The target is phosphoserine phosphatase from Ignisphaera.

Target sequence: MRLLVVFDIDGTLTPIKSSWNFIHTVLSTKLRSEHYKSLFFNKELSYDEWVYLDLSLWKGLSYETFKKILYAIPWRRGIERLTKLVNNYRDVAKFIAITGGFSVLCERVMKELGFEWCIGTEIELDENNKLTGCARRYVGFRGKASTLQEYIEESHEKYLAIVSVGDDVNDVELFQQSDVSIAFCCEDSVGRYASIHVRSCNISKLVEVLESILKRLIMMRLTAL

Starting minibinder sequence: MLDLDDLDPETREEVEVPTIGYVMFLLRKAKKNNPELYEEMAKLAEKGSPEFKEALAIVEAEQ

Co-folded model of the target and the binder:
């Protein structure tokens, strides 16, 4: 029985707080996107409508260009320490990610960091590998907790404990579903709701904290038997 | 959960255990594993600091 460690991506593993915003900036669609965002928070759009309108701004973009944009997002300083932790703890901890961002970032997290699972926005492509302006799947507004619950129910694996790591108000719902939560590189308005607040933006510091937690959770299991 | 003494001194200076988050963690653990203890902790939190009251209100609203 392994531990489950759940990460956010945007703002946590990368210094870019919104990969949506990053794409809008690169493609010069930010003015339209800010208007749609305003309509959503004024309750003039549903979340599904907002996703559709934002993605429609990118209709016809090649998947190759879309990937290049998202692959240009750097990892935070110290990321190699996390990769080492993931590899060293693979037998006792499962590392997964849940992001409001894109499945391309999931590809990166799994291939580059060794995470075992990830979910994000899965864009729809036409027969010429161009964006259609639609998504096949995405994490809904405030949908990270329900997404995690579905993952646990479907995985057929029981977990000793759940540890979550995030940086934003949208991660507080993950904190509430976890046995231990870590707020990383974020303001007190988010950090106050986590079990632990790591103010540093250096992943090496996060890894030191996370490893200490993992060792204690594993030891508590062994002594309870 | 976390022993701050296990951390390098430089790392420890950048790590906090927030009162609301820690109290919520303790309340959730008790609510799940020991209902009698939870009731006692909830009574103490209800009479405690604003942070203890806020933590209790959040945990009690979780259904």
């Amino acid at each position: 029985m392994r531990l489950l460690v759940v990460f956010d991506i945007d703002g946590t593993l990368t210094p870019i707080k919104s990969s949506w915003n990053f794409i809008h900036t690169v493609l010069s669609t930010k003015l339209r996107s800010e208007h749609y965002k305003s309509l959503f928070f004024n309750k003039e759009l549903s979340y599904d409508e907002w996703v559709y309108l934002d993605l429609s701004l990118w209709k016809g973009l090649s998947y190759e260009t879309f990937k290049k944009i998202l692959y240009a997002i750097p990892w935070r300083r110290g990321i190699e320490r996390l990769t080492k932790l993931v590899n060293n703890y693979r037998d006792v901890a499962k590392f997964i990610a849940i992001t409001g961002g894109f499945s391309v970032l999931c590809e990166r997290v799994m291939k580059e960091l060794g995470f075992e699972w990830c979910i994000g926005t899965e864009i729809e492509l036409d027969e010429n590998n161009k964006l259609t302006g639609c998504a096949r799947r995405y994490v809904g507004f405030r949908g990270k907790a329900s997404t995690l619950q579905e993952y646990i129910e479907e995985s057929h694996e029981k977990y000793l404990a759940i540890v979550s790591v995030g940086d934003d108000v949208n991660d507080v719902e993950l904190f509430q579903q976890s046995d231990v939560s870590i707020a990383f590189c974020c303001e007190d308005s988010v950090g106050r709701y986590a079990s632990i607040h790591v103010r540093s933006c250096n992943i090496s510091k996060l890894v030191e904290v996370l490893e200490s937690i993992l060792k204690r959770l594993i030891m508590m299991r062994l002594t309870a038997l | 959960m976390l022993d701050l003494d296990d951390l390098d001194p430089e790392t420890r200076e950048e790590v906090e255990v927030p009162t609301i988050g820690y109290v919520m963690f303790l309340l959730r653990k008790a609510k799940k594993n020991n209902p009698e203890l939870y009731e006692e902790m909830a009574k103490l939190a209800e009479k405690g600091s604003p942070e203890f009251k806020e933590a209790l209100a959040i945990v009690e609203a979780e259904q």

All structures here are computer models, and the binding outcomes are predictions drawn from them, not measurements.

## Candidate 1

E10→D + G21→W + Y22→N made predicted binding much weaker than the starting design's, and the mutations were dropped. The binder's G21 had formed a backbone hydrogen bond with target R192, while E10 and Y22 only grazed the target. Tryptophan may not fit where backbones come so close, but the mutant could not be placed reliably enough to tell.

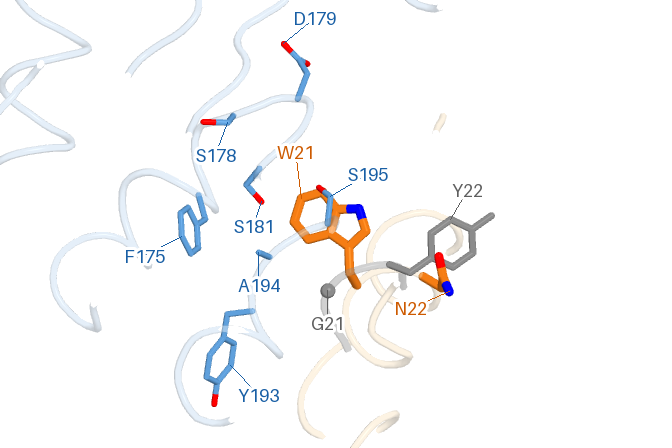
G21→W + Y22→N near target D179, Y193 and A194, with old side chains gray, new ones orange and target residues blue. Each close-up shows one of several predicted models, with close polar atoms joined by dashes; some don't hold up in repeat predictions, and the text doesn't count them.

## Candidate 2

With D8→S + I20→V + E60→Q, the modelled interaction got stronger, giving a new best design so far. Binder D8 had held a negative charge beside target E208. Serine kept the backbone hydrogen bond to E208 and replaced that likely repulsion with another hydrogen bond, a plausible source of the gain. Binder D6 also gained a hydrogen bond to target S212. V20 still rested on target Y193, and position 60 stayed off the interface.

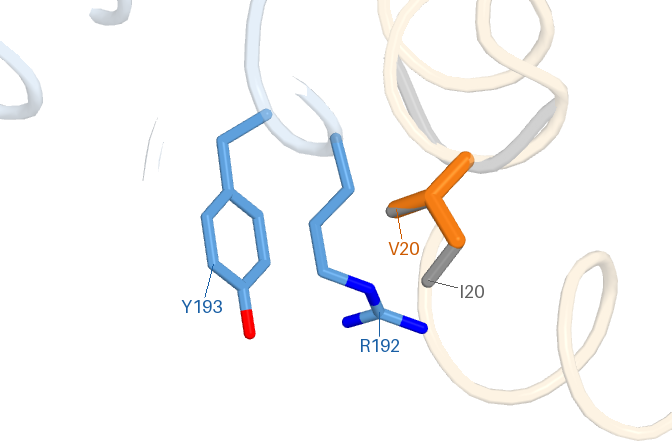
I20→V beside target R192 and Y193.

## Candidate 3

E14→D + V17→I strengthened predicted binding, and both mutations were kept. The shorter aspartate preserved the backbone hydrogen bond with target R199, the contact with S200 and the salt bridge to K205, and now also lay against that lysine. A snugger fit may have helped, though position 17, still just brushing target S195, could have contributed.

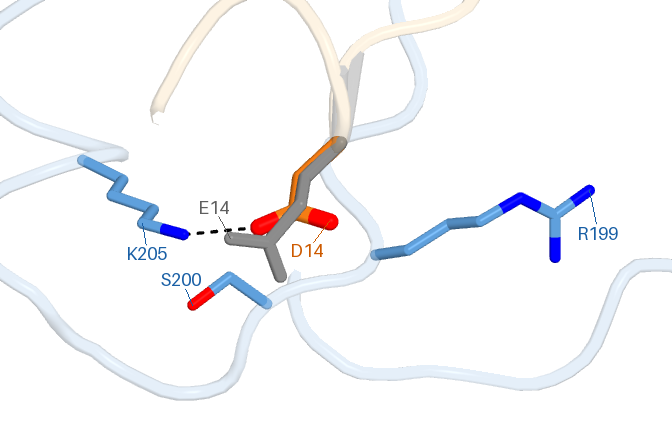
E14→D with target R199, S200 and K205.

## Candidate 4

L2→F + G21→N + I58→Y left the modelled interaction far weaker and was discarded. Binder L2 had nestled against target I196 and V209, and I58 against target Y193. No dependable bound arrangement emerged. The aromatic rings may have been too bulky, or position 21 may again have lacked room for a side chain.

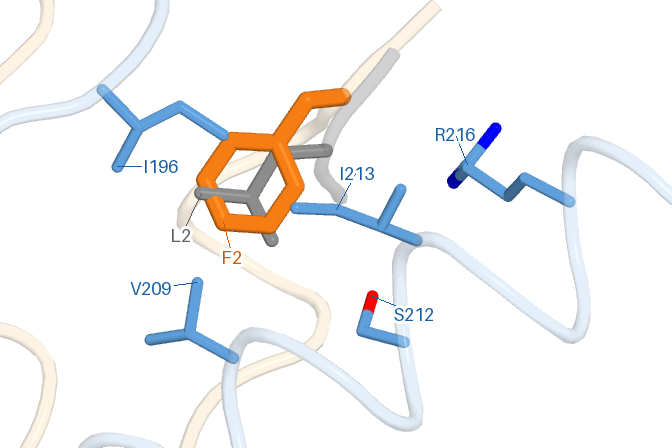
L2→F among target I196, V209, I213 and R216.

## Candidate 5

The single mutation F25→A gave stronger predicted binding and joined the best design so far. Phenylalanine had only skimmed target D179, V180 and S195, and alanine skimmed just S195. Binder R28 settled against target Q176, while K32 lost its salt bridge to target D179. Perhaps removing a large, little-used ring let the helix sit better.

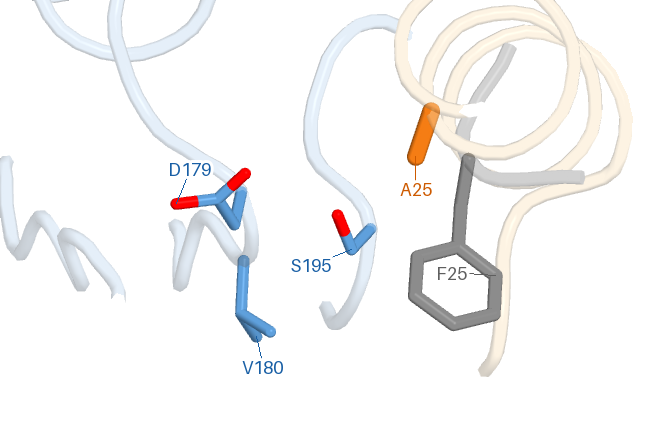
F25→A near target D179, V180 and S195.

## Candidate 6

After L26→Q + L44→A + K47→E, predicted binding was essentially unchanged, and the mutations were not kept. None of these binder helix positions made lasting contact with the target before or after, which probably explains the indifference.

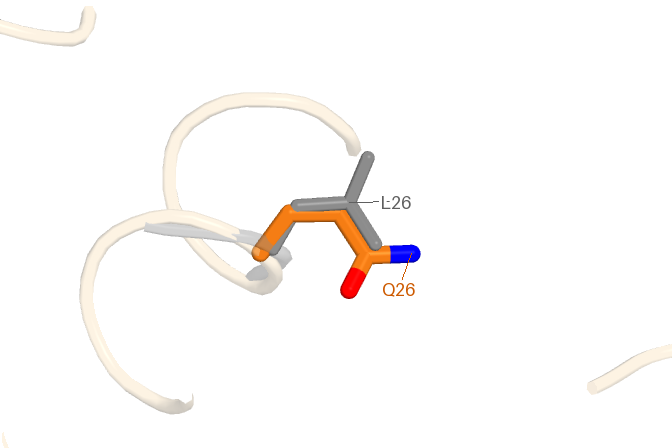
L26→Q, with no target residue near enough to draw.

## Candidate 7

D6→T + T11→D + R28→H weakened the modelled interaction sharply and was set aside. Binder position 6 lost its salt bridge to target R216 and hydrogen bond to S212. Position 11 traded a hydrogen bond with target E208 for a like charge beside it, and the binder's L2, L7 and S8 lost contacts too. H28 still reached target Q176, so the damage probably arose near the binder's N-terminus.

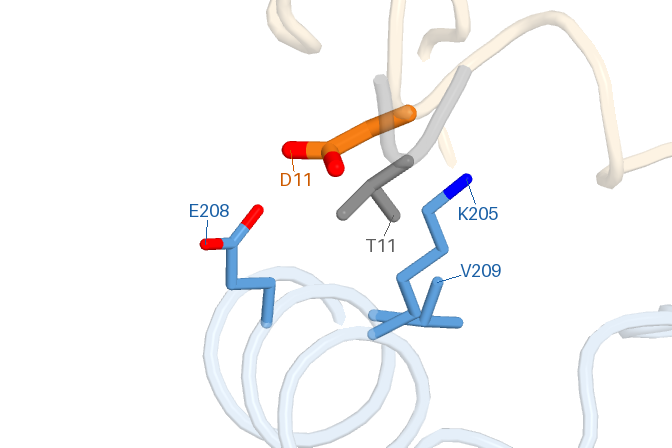
T11→D beside target K205, E208 and V209.

## Candidate 8

With L7→D + V20→A + E62→A, predicted binding was far weaker, so the best design so far stood. The original side chains had leaned on target E208 and V209, Y193, and Q176, respectively. The mutant's position on the target was uncertain, but an acid facing E208 and two shortened side chains could all have hurt.

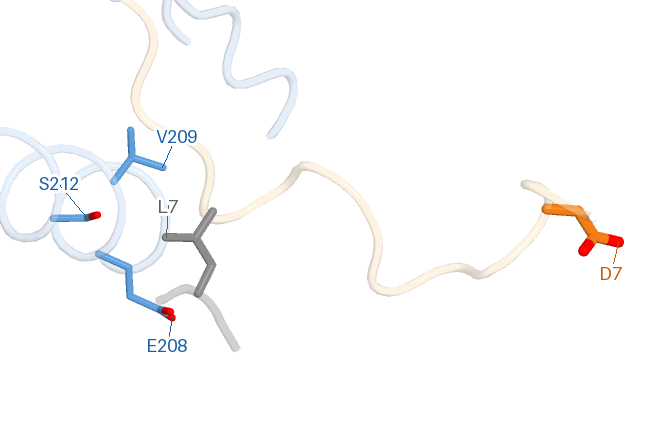
L7→D laid onto the earlier design's pose, near target E208, V209 and S212.

## Candidate 9

T11→I + V15→I produced a much weaker modelled interaction and was not adopted. Isoleucine at 11 still touched target K205 and E208 but had no hydroxyl to hydrogen bond with E208, and binder E10 lost its backbone hydrogen bond to K205. I15 made firmer contact with target V209, which apparently did not compensate.

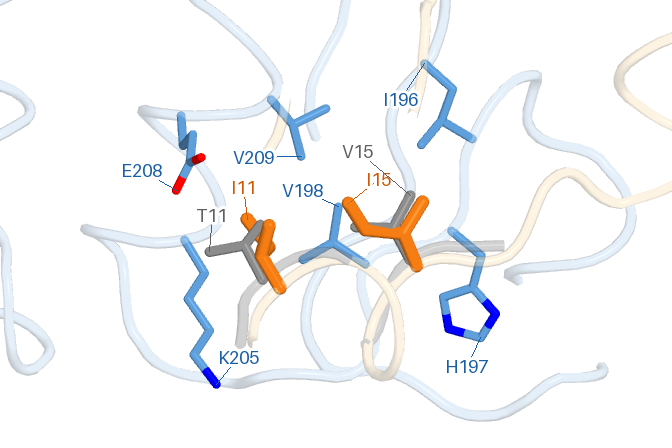
T11→I + V15→I with target I196, K205, E208 and V209.

## Candidate 10

M24→A + L26→Q + P35→L made predicted binding stronger, and all three were carried forward. Binder M24 had faintly contacted target Y193, and none of the new residues engaged the target steadily. Elsewhere, binder P18 gained contact with target G191, and K32 regained its salt bridge to target D179. The benefit seems indirect and cannot be assigned to one mutation.

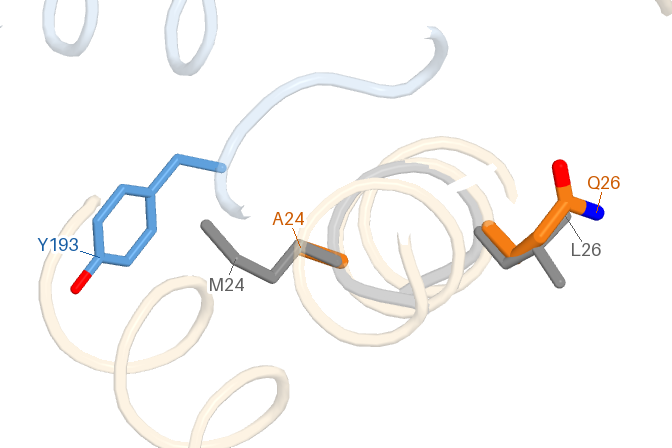
M24→A + L26→Q with target Y193.

## Candidate 11

Under D6→E + T11→N + E16→Y, the modelled interaction got far weaker, and nothing was kept. Tyrosine preserved the backbone pairing with target H197 but gave up the salt bridge to R199, a possible cause. Binder E6 and N11 retained their predecessors' polar bonds, although E6 no longer sat snugly on target S212.

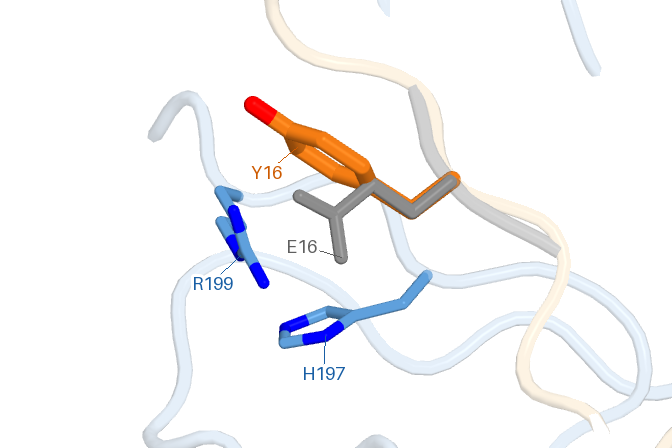
E16→Y beside target H197 and R199.

## Candidate 12

R28→L + K32→N weakened predicted binding and was left behind. Leucine could not reproduce arginine's hydrogen bond to the backbone of target Q176, and asparagine lost lysine's salt bridge to target D179. A new hydrogen bond from binder E62 to target Q177 was seemingly not enough, suggesting that this patch suits long, positive side chains.

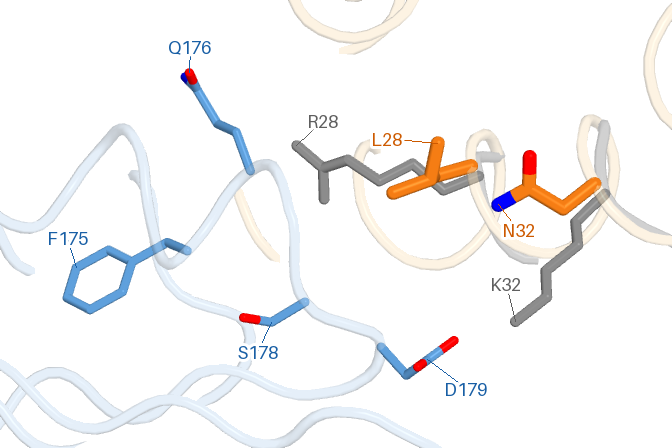
R28→L + K32→N near target Q176, S178 and D179.

## Candidate 13

D3→E + S8→D led to much weaker predicted binding and was rejected. Despite keeping its charge, binder position 3 lost the salt bridge to target R216, while D8 put an acid back beside target E208. Binder L2 also slipped off target V209, and D6 lost its hydrogen bond to target S212. Either mutation could have unsettled the loop.

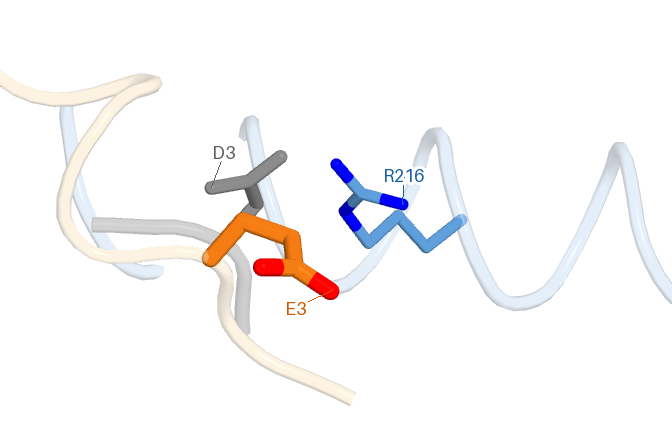
D3→E beside target R216.

## Candidate 14

L7→R + V15→N + P18→I greatly weakened the modelled interaction, leaving the best design so far unchanged. Binder L7 had rested on target E208 and V209, V15 had lightly touched the I196–V198 strand, and P18 had fitted against target G191, R192, A194, I196 and H197. Without a trustworthy complex, lost hydrophobic contact and lost proline rigidity remain only possible explanations.

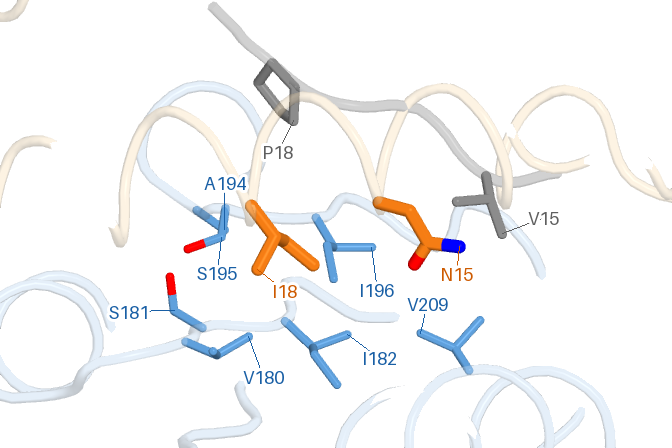
P18→I + V15→N laid onto the earlier design's pose, near target A194, S195, I196 and V209.

## Candidate 15

With S8→D + D14→E + P18→T, predicted binding became far weaker, and the mutations were dropped. Binder D8 lost serine's extra hydrogen bond to target E208, while E14 kept aspartate's contacts. T18 exchanged most of proline's close fit for hydrogen bonds to the backbone of target A194 and S195. Binder D3 and D6 also lost contacts, and gains at L2, E10 and V15 apparently fell short.

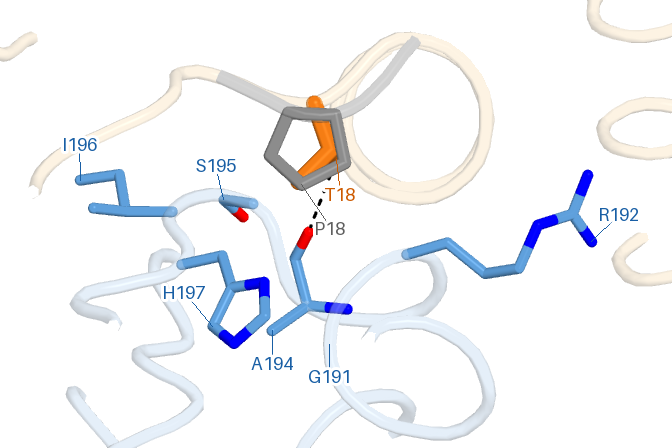
P18→T among target R192, A194, S195 and H197.

## What this target wants

Candidate 10 was the best overall, with far stronger predicted binding than the start. It carried D8→S + E14→D + V17→I + I20→V + M24→A + F25→A + L26→Q + P35→L + E60→Q.

Final sequence: MLDLDDLSPETREDVEIPTVGYVAAQLRKAKKNNLELYEEMAKLAEKGSPEFKEALAIVQAEQ

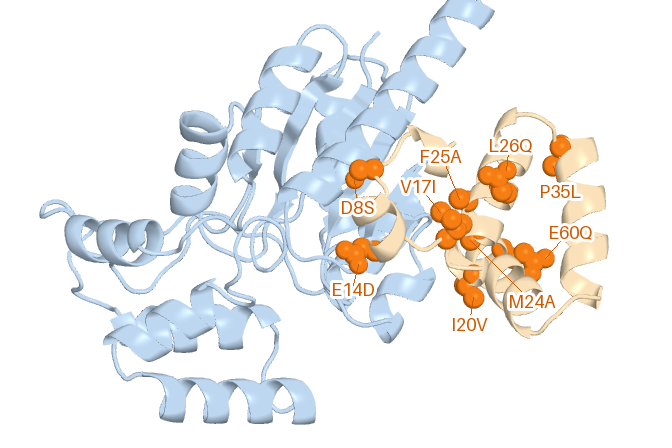
The final complex, with the target pale blue, the binder pale orange and side chains that differ from the start as orange spheres.

The predictions favor a binder whose N-terminal loop lays hydrophobic M1 on target V180 and L217, and L2 and L7 around target V209, with aspartates at 3 and 6 facing target R216. Near target E208, they favor the small hydroxyl side chains of S8 and T11. The binder's acidic D14 and E16 pair with target K205 and R199, while their backbones bond to R199 and H197.

Further along, the favored design keeps proline at 18 and glycine at 21 against target R192, with E54 supplying a salt bridge. Hydrophobic V20 and I58 cover target Y193, position 25 is small, and positive R28 and K32 reach target Q176 and D179.

The predictions argue against acids beside target E208, charge at binder position 7, replacing T11, P18 or G21, and giving up the salt bridges to target R199 and R216. Only F25→A was tested alone, so the other preferences are inferred from contacts and combined mutations.